Biochemist: The target is 4a-hydroxytetrahydrobiopterin dehydratase from Bacteroidota: MWKKEDQKLVREFTFNSFAAALAFIQEVGLLAEAHHHHPTIINTHSQVRLELTTHDADHTITGKDYALAEAIDSLEATDPASSRRQ

The starting antibody Fv is: VH: QVQLVQSGAEVKKPGSSVKVSCKASGYTFTDYILSWVRQAPGQGLEYLGYIIPEFGTANYNEKFKGRVTITADKSTSTAYMELSSLRSEDTAVYYCARDDDPDYEFDGLLVWGQGTMVTVSS VL: DVVMTQSPLSLPVTLGQPASISCRSSQSLVDSNGITDLNWFQQRPGQSPRRLIYKASNRDSGVPDRFSGSGSGTDFTLKISRVEAEDVGVYYCMQTQFLRPTFGQGTKLEIK

Predicted starting complex, target first:
Amino acid sequence: MWKKEDQKLVREFTFNSFAAALAFIQEVGLLAEAHHHHPTIINTHSQVRLELTTHDADHTITGKDYALAEAIDSLEATDPASSRRQ
Amino acid sequence: QVQLVQSGAEVKKPGSSVKVSCKASGYTFTDYILSWVRQAPGQGLEYLGYIIPEFGTANYNEKFKGRVTITADKSTSTAYMELSSLRSEDTAVYYCARDDDPDYEFDGLLVWGQGTMVTVSS
Amino acid sequence: DVVMTQSPLSLPVTLGQPASISCRSSQSLVDSNGITDLNWFQQRPGQSPRRLIYKASNRDSGVPDRFSGSGSGTDFTLKISRVEAEDVGVYYCMQTQFLRPTFGQGTKLEIK
């Protein structure tokens, strides 16, 4: 679930493996290119943190951030290889 | 002045669908997040989802099992909420409400419509 | 989803006395800058909800100063310093810190 933090939309994802995390990052990269809007991506082991903000709007949240967030969430709903661990 | 005017009350049978409209005036429709909230008789407020009219992007409360669809028509400054496969538990007043700020910060629900009573009965 | 829990659910109060309503979230709502998107609403009988407080402690324009909000993290409080007859209604907290906003169950304020 996306959280508002410091004028960013932030979400953390946990995967079964480092390879699964990298595959997810690649899919996010394809969405970012299609949207012409790019997240900050932080990967540590099997965890990925995404941060969405609009630099051209003084680093505030805009409709572009919401649109990209929804697209990223749709990846998780349709990708059976993507999984979360507690 | 800023107003959200909703469509009139509806009586529906179980299994059917309802589509409630929310016409905005007095502000730039595409600048604000618009939300839908419901309240069953004698019960609390329940958030249904929101739309970003500029992009047509919607987000939904998962509780409704994909039965809710929120859309916007920029040409008429009107948002719609459609709820399908109606059950008696869906009997409620349905509100649209607009966010406080024009910059999508989503700070709360400042402007509310008058509500639309939807009654589901056999 | 973030669960918002209010207490009490029913609050009978004598006119002129203070009232206090608690709201607790299942997850922390504060960010690294101390900003909290926690809102309070009043719903008078037969009316649409009205926002009273935003960002935990800021009163909206036209809201009487007898209403105040406080708290951070997971524990939040709405206070009415002196209850008036017009304050009868149901009060809700709502978080927008997470993109799926959630309401508390509501607290019904009544005059004894």
């Amino acid at each position: 679930m996306w959280k508002k933090e410091d004028q960013k939309l932030v979400r953390e994802f946990t995967f079964n493996s480092f390879a699964a995390a990298l595959a997810f990052i690649q899919e996010v990269g394809l969405l970012a290119e299609a949207h012409h809007h790019h997240p900050t991506i932080i990967n540590t082991h099997s965890q990925v943190r995404l941060e969405l903000t609009t630099h051209d709007a003084d680093h505030t949240i805009t409709g572009k951030d919401y649109a990209l967030a929804e697209a990223i969430d749709s990846l998780e709903a349709t990708d059976p290889a993507s999984s979360r661990r507690q | 002045q800023v107003q959200l005017v909703q469509s009139g009350a509806e009586v529906k049978k179980p299994g059917s669908s309802v589509k409630v409209s929310c016409k905005a005036s007095g502000y730039t429709f595409t600048d604000y997040i618009l939300s839908w909230v419901r309240q069953a008789p004698g019960q609390g407020l329940e958030y249904l989802g929101y739309i970003i009219p500029e992009f047509g992007t919607a987000n939904y409360n998962e509780k409704f099992k994909g039965r809710v669809t929120i859309t916007a028509d920029k040409s008429t400054s009107t948002a719609y909420m459609e709820l399908s496969s109606l059950r008696s538990e869906d009997t409620a007043v349905y509100y649209c409400a607009r966010d406080d700020d024009p910059d999508y910060e989503f700070d709360g629900l400042l402007v509310w419509g008058q509500g639309t009573m939807v009654t589901v009965s056999s | 989803d973030v669960v918002m829990t209010q207490s009490p659910l029913s609050l009978p109060v004598t006119l002129g006395q203070p009232a206090s309503i608690s709201c607790r979230s299942s997850q922390s709502l504060v960010d690294s800058n101390g900003i909290t998107d926690l809102n309070w609403f009043q719903q008078r009988p037969g009316q649409s909800p009205r926002r009273l407080i935003y960002k935990a402690s800021n009163r909206d324009s036209g809201v009487p100063d007898r209403f105040s909000g406080s708290g951070s993290g997971t524990d939040f409080t709405l206070k009415i310093s002196r209850v008036e007859a017009e304050d009868v209604g149901v009060y809700y907290c709502m978080q927008t810190q997470f993109l799926r906003p959630t309401f508390g169950q509501g607290t019904k304020l009544e005059i004894k």

How does it sit?

Structural biologist: Binder residues carry HC or LC, for heavy or light chain, each numbered sequentially; unprefixed residues are the target's. HC loops cover the helix around Tyr66, while LC loops follow Met1 through Asp6. All structures and binding effects here are computed, with no experimental test.

Biochemist: HC Tyr104 touches Thr62, Gly63 and Tyr66; the next two backbones hydrogen-bond to Lys4. How does binding shift, if at all, with HC Tyr104→Asn + HC Glu105→Asn + HC Phe106→Leu?

Structural biologist: Predicted binding shifts upward, making this candidate the parent for further swaps. HC Asn104 bonds backbone-to-backbone with Gly63, HC Asn105 bonds to Tyr66, and HC Leu106 packs against it. Smaller side chains may seat the loop better.

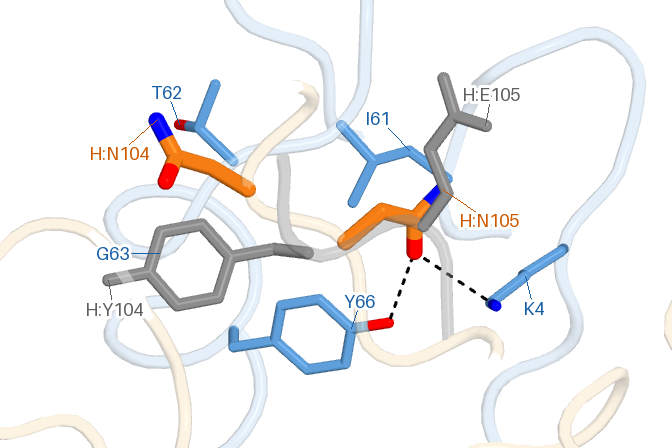
HC Tyr104→Asn + HC Glu105→Asn near Gly63 and Tyr66, with old side chains gray, new ones orange and target residues blue. These views use one predicted model apiece and draw its polar contacts as dashes; the text follows the consensus of the predictions, so the two can differ.

Biochemist: HC Ile52, HC Phe55 and HC Asn104 meet Gly63; LC Asp37 salt-bridges Lys4. Would HC Ile52→Asn + HC Phe55→Glu + HC Asn104→Tyr + LC Asp37→Glu mature affinity?

Structural biologist: No, it erodes predicted affinity. HC Glu55 bonds to Lys64's backbone, but losing helix packing and the salt bridge probably costs more.

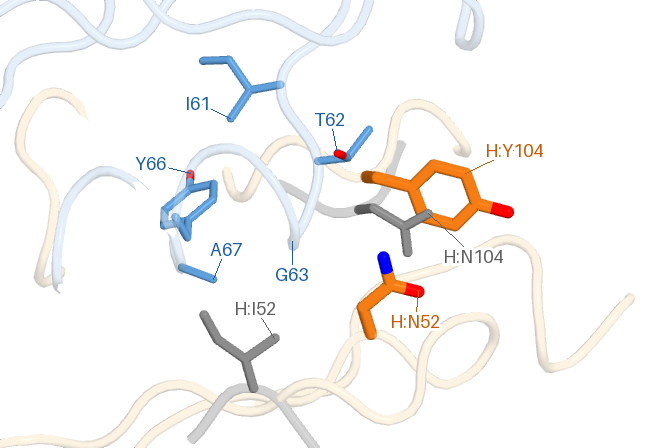
HC Asn104→Tyr + HC Ile52→Asn near Thr62, Gly63 and Tyr66.

Biochemist: HC Asn105 contacts Ile61 and Tyr66; LC Asn33 bonds to Asp6. Briefly, how does HC Asn105→Trp + LC Asn33→Arg change binding?

Structural biologist: It erodes modelled binding. Arginine salt-bridges Asp6, apparently without repaying lost HC hydrogen bonds to Tyr66 and Gly63.

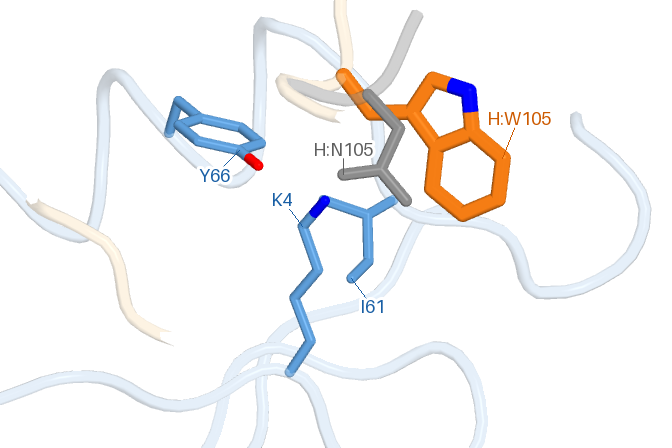
HC Asn105→Trp near Ile61 and Tyr66.

Biochemist: HC Tyr50 grazes Tyr66; HC Thr57 rests against Ala67 and Glu70. Is binding worse than the parent's after HC Tyr50→Trp + HC Thr57→Tyr?

Structural biologist: Yes, it is predicted to be worse. Both rings contact Tyr66, and HC Tyr57 bonds to Glu70, so the contacts don't explain it.

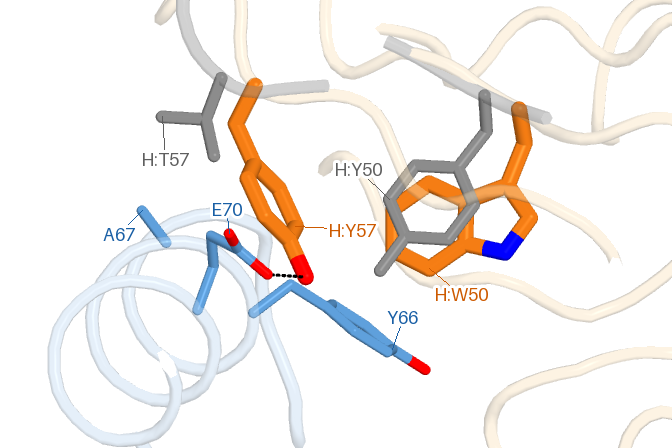
HC Thr57→Tyr + HC Tyr50→Trp near Tyr66 and Glu70.

Biochemist: HC Ile52 and HC Leu106 touch Tyr66, HC Asn104 holds Gly63, and LC Arg100 brushes Met1. Does binding shift with HC Ile52→Ala + HC Asn104→Gln + HC Leu106→Thr + LC Arg100→Lys?

Structural biologist: It shifts downward in the prediction. Alanine keeps only Ala67, and the other three make little or no contact, probably loosening the hold on Tyr66.

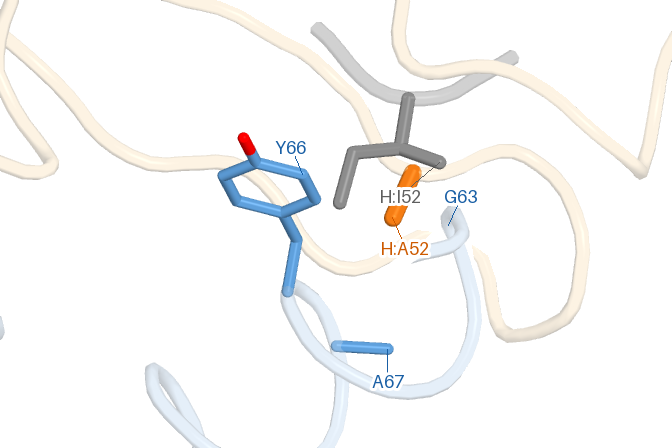
HC Ile52→Ala near Gly63, Tyr66 and Ala67.

Biochemist: HC Ala58 skims Glu70, and HC Asp103 skims Ile61. Would HC Ala58→Thr + HC Asp103→Asn count as affinity-maturing?

Structural biologist: Yes, computed affinity matures, and this becomes the parent. HC Asn103 adds a backbone bond with Gly63, perhaps outweighing HC Asn59's lost bond to Glu70.

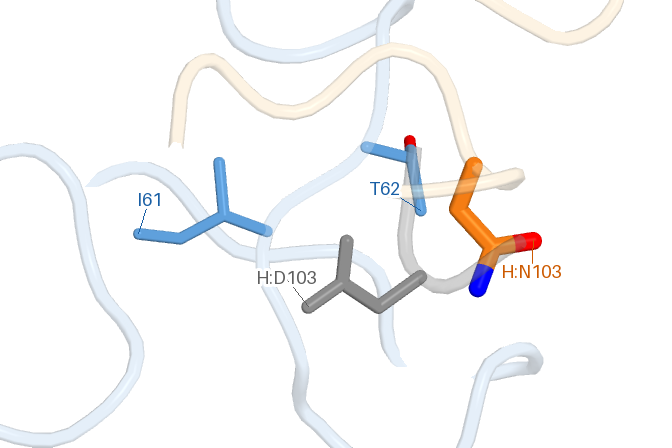
HC Asp103→Asn near Ile61 and Thr62, with the old binder laid onto the new pose.

Biochemist: HC Ile52 touches Tyr66; LC Val30, LC Asp31 and LC Gln97 line Lys3 through Asp6. What does HC Ile52→His + LC Val30→Gln + LC Asp31→Tyr + LC Gln97→Asn do?

Structural biologist: It sharply erodes predicted binding. LC Tyr31 spreads over Lys3 to Glu5, but that position's bond to Asp6 disappears, as do glutamine's side-chain bond to Lys4 and HC Asn103's bond with Gly63. Those losses may dominate.

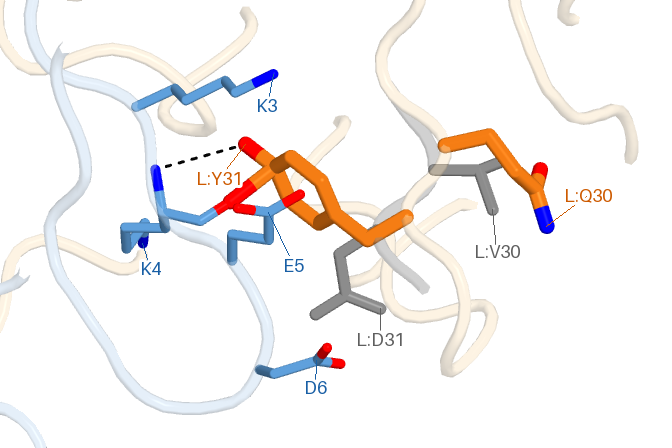
LC Asp31→Tyr + LC Val30→Gln beside Lys3 through Asp6.

Biochemist: HC Phe55 covers Gly63, Lys64 and Ala67; HC Asp107 hardly reaches Lys4. Does HC Phe55→Val + HC Asp107→Gln make a worse binder?

Structural biologist: Yes, it is expected to bind worse. Valine only grazes Ala67, probably being too small to cover this shallow surface.

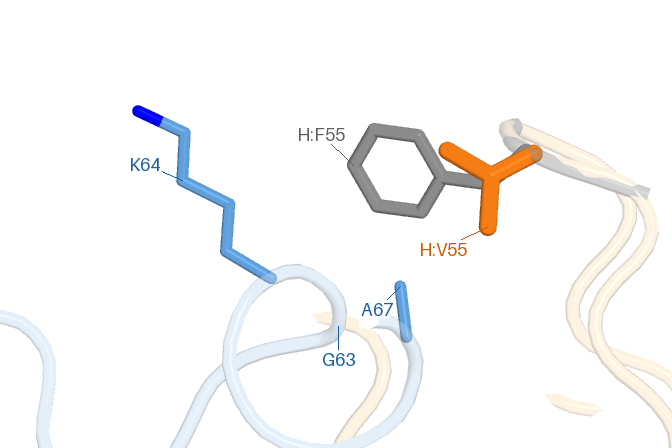
HC Phe55→Val near Gly63, Lys64 and Ala67.

Biochemist: HC Asn104 bonds to Gly63, LC Asp31 to Asp6, and LC Thr96 and LC Gln97 to Lys4. How does binding shift with HC Asn104→Tyr + LC Asp31→Met + LC Thr96→Tyr + LC Gln97→Trp?

Structural biologist: Predicted binding shifts far downward. No reliable pose emerges, so crowding around Lys4 is only a guess.

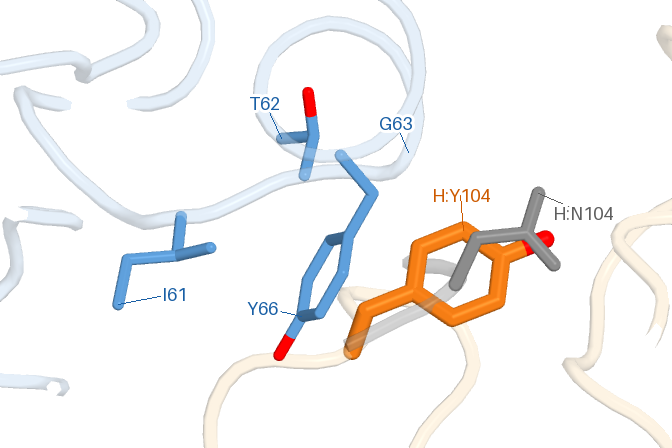
HC Asn104→Tyr near Gly63 and Tyr66, with the variant laid onto the earlier design's pose.

Biochemist: HC Thr57 touches Glu70; LC Asn33 bonds to Asp6. Would HC Thr57→Gln + LC Asn33→Val mature affinity?

Structural biologist: No, modelled affinity erodes. Glutamine moves to Ala67, and valine merely leans on Asp6, perhaps a poor match for a carboxylate.

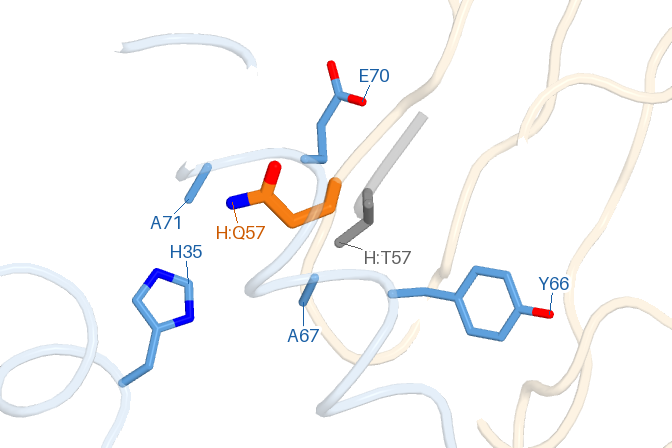
HC Thr57→Gln near Ala67 and Glu70.

Biochemist: HC Leu106 contacts Lys4 and Tyr66, LC Val30 brushes Lys3, and LC Ser32 skims Glu5 and Asp6. How does HC Leu106→Phe + LC Val30→Glu + LC Ser32→Asp change binding?

Structural biologist: It erodes computed binding. Phenylalanine keeps leucine's contacts, but LC Asp32 sits close to Glu5, suggesting charge repulsion.

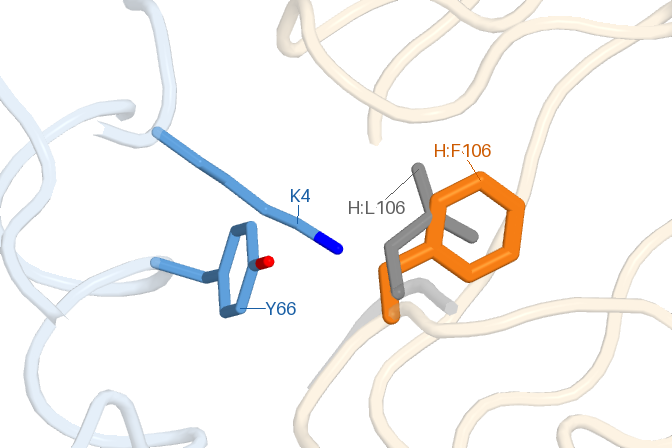
HC Leu106→Phe near Lys4 and Tyr66.

Biochemist: HC Asn104, HC Asn105 and LC Asn33 bond to Gly63, Tyr66 and Asp6, respectively. Is HC Asn104→Ser + HC Asn105→Leu + LC Asn33→His worse than the parent?

Structural biologist: Yes, it is predicted to bind far worse. Histidine keeps the Asp6 bond and HC Leu105 contacts Thr62 and Tyr66, but the backbone pairing with Gly63 vanishes, suggesting an unseated loop.

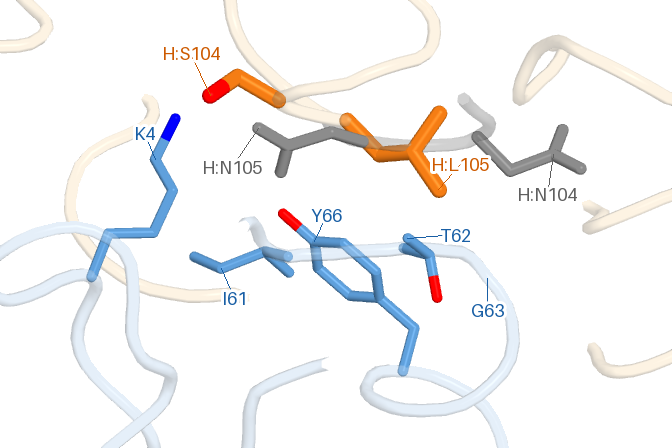
HC Asn105→Leu + HC Asn104→Ser near Thr62, Gly63 and Tyr66.

Biochemist: HC Phe55 and HC Asn103 meet Gly63, LC Asn33 bonds to Asp6, and LC Thr36 lacks lasting contact. Does binding shift with HC Phe55→Tyr + HC Asn103→Phe + LC Asn33→Lys + LC Thr36→Ile?

Structural biologist: Predicted binding shifts upward, giving a new parent. HC Tyr55 preserves the helix packing, HC Phe103 keeps the Gly63 bond while reaching Thr62, and LC Lys33 rests on Asp6. The added packing may help, though no swap is isolated.

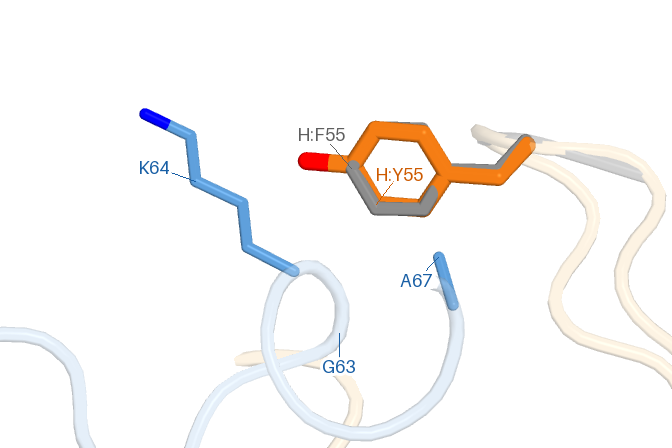
HC Phe55→Tyr near Gly63, Lys64 and Ala67.

Biochemist: HC Tyr55 and HC Leu106 cover the helix; LC Ser32 bonds to Glu5, and LC Gln97 to Lys4. Is HC Tyr55→Met + HC Leu106→His + LC Ser32→Lys + LC Gln97→Trp affinity-maturing?

Structural biologist: No, predicted affinity erodes severely. LC Lys32 salt-bridges Glu5 but approaches the positive Arg49. Reduced helix packing and broken Gly63 bonds probably contribute too.

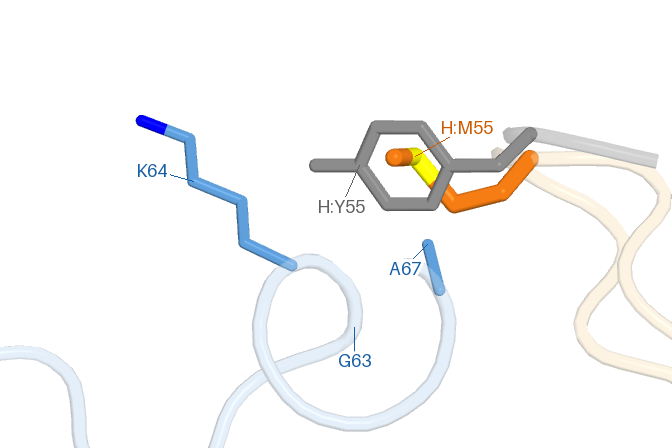
HC Tyr55→Met near Gly63, Lys64 and Ala67.

Biochemist: HC Tyr55 spans Gly63, Lys64 and Ala67; LC Asp31 contacts Glu5 and Asp6. What does HC Tyr55→Leu + LC Asp31→Tyr do?

Structural biologist: It erodes modelled binding. Leucine retains only Gly63, and tyrosine lies against Lys4 and Glu5. Thinner helix coverage and lost bonds to Glu5 and Asp6 are plausible causes.

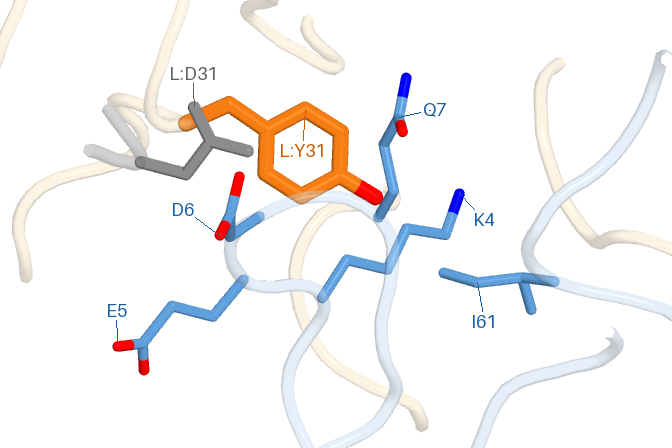
LC Asp31→Tyr near Lys4, Glu5 and Asp6.

Biochemist: HC Leu106 touches Tyr66, LC Asp31 and LC Ser32 meet Glu5, and LC Asp37 grazes Lys4. Is binding worse after HC Leu106→Tyr + LC Asp31→Gln + LC Ser32→Asn + LC Asp37→Tyr?

Structural biologist: Yes, computed binding is worse. HC Tyr106 bonds to Gln7 instead of Lys4 and Tyr66, and bonds to Gly63, Glu5 and Asp6 disappear, suggesting that the larger residues displace both loops.

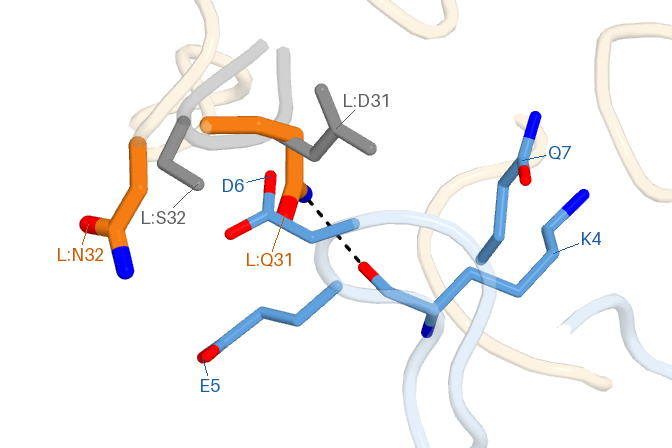
LC Asp31→Gln + LC Ser32→Asn beside Lys4 through Gln7.

Biochemist: Which candidate comes out best overall?

Structural biologist: The one introducing HC Tyr55 and HC Phe103, predicted to bind far better than the start, with a confidently modelled interface: VH: QVQLVQSGAEVKKPGSSVKVSCKASGYTFTDYILSWVRQAPGQGLEYLGYIIPEYGTTNYNEKFKGRVTITADKSTSTAYMELSSLRSEDTAVYYCARDDDPFNNLDGLLVWGQGTMVTVSS VL: DVVMTQSPLSLPVTLGQPASISCRSSQSLVDSKGIIDLNWFQQRPGQSPRRLIYKASNRDSGVPDRFSGSGSGTDFTLKISRVEAEDVGVYYCMQTQFLRPTFGQGTKLEIK

It carries HC Phe55→Tyr + HC Ala58→Thr + HC Asp103→Phe + HC Tyr104→Asn + HC Glu105→Asn + HC Phe106→Leu + LC Asn33→Lys + LC Thr36→Ile.

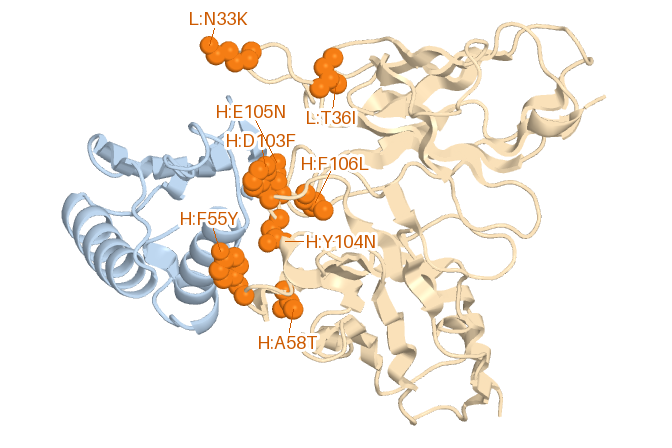
The whole final complex, target pale blue and binder pale orange, with side chains that differ from the start as orange spheres.

Biochemist: What does this target want from a binder?

Structural biologist: Because swaps come in groups, individual preferences are inferences. On the helix, the predictions favor an aromatic ring at HC 55, hydrophobic HC Ile52 and compact HC Thr57. They favor HC Phe103 and HC Asn104 pairing backbones with Gly63, while HC Asn105 hydrogen-bonds to Tyr66 and HC Leu106 packs against it.

Along the target's N-terminal stretch, they favor keeping LC Leu99 against Trp2, LC Gln97 bonded to Lys4, and small, polar LC Asp31 and LC Ser32 beside Glu5 and Asp6. They disfavor charge at LC 32, bulk at LC 31 or LC 97, losing the ring at HC 55, and trading the Gly63 backbone bonds for contacts elsewhere.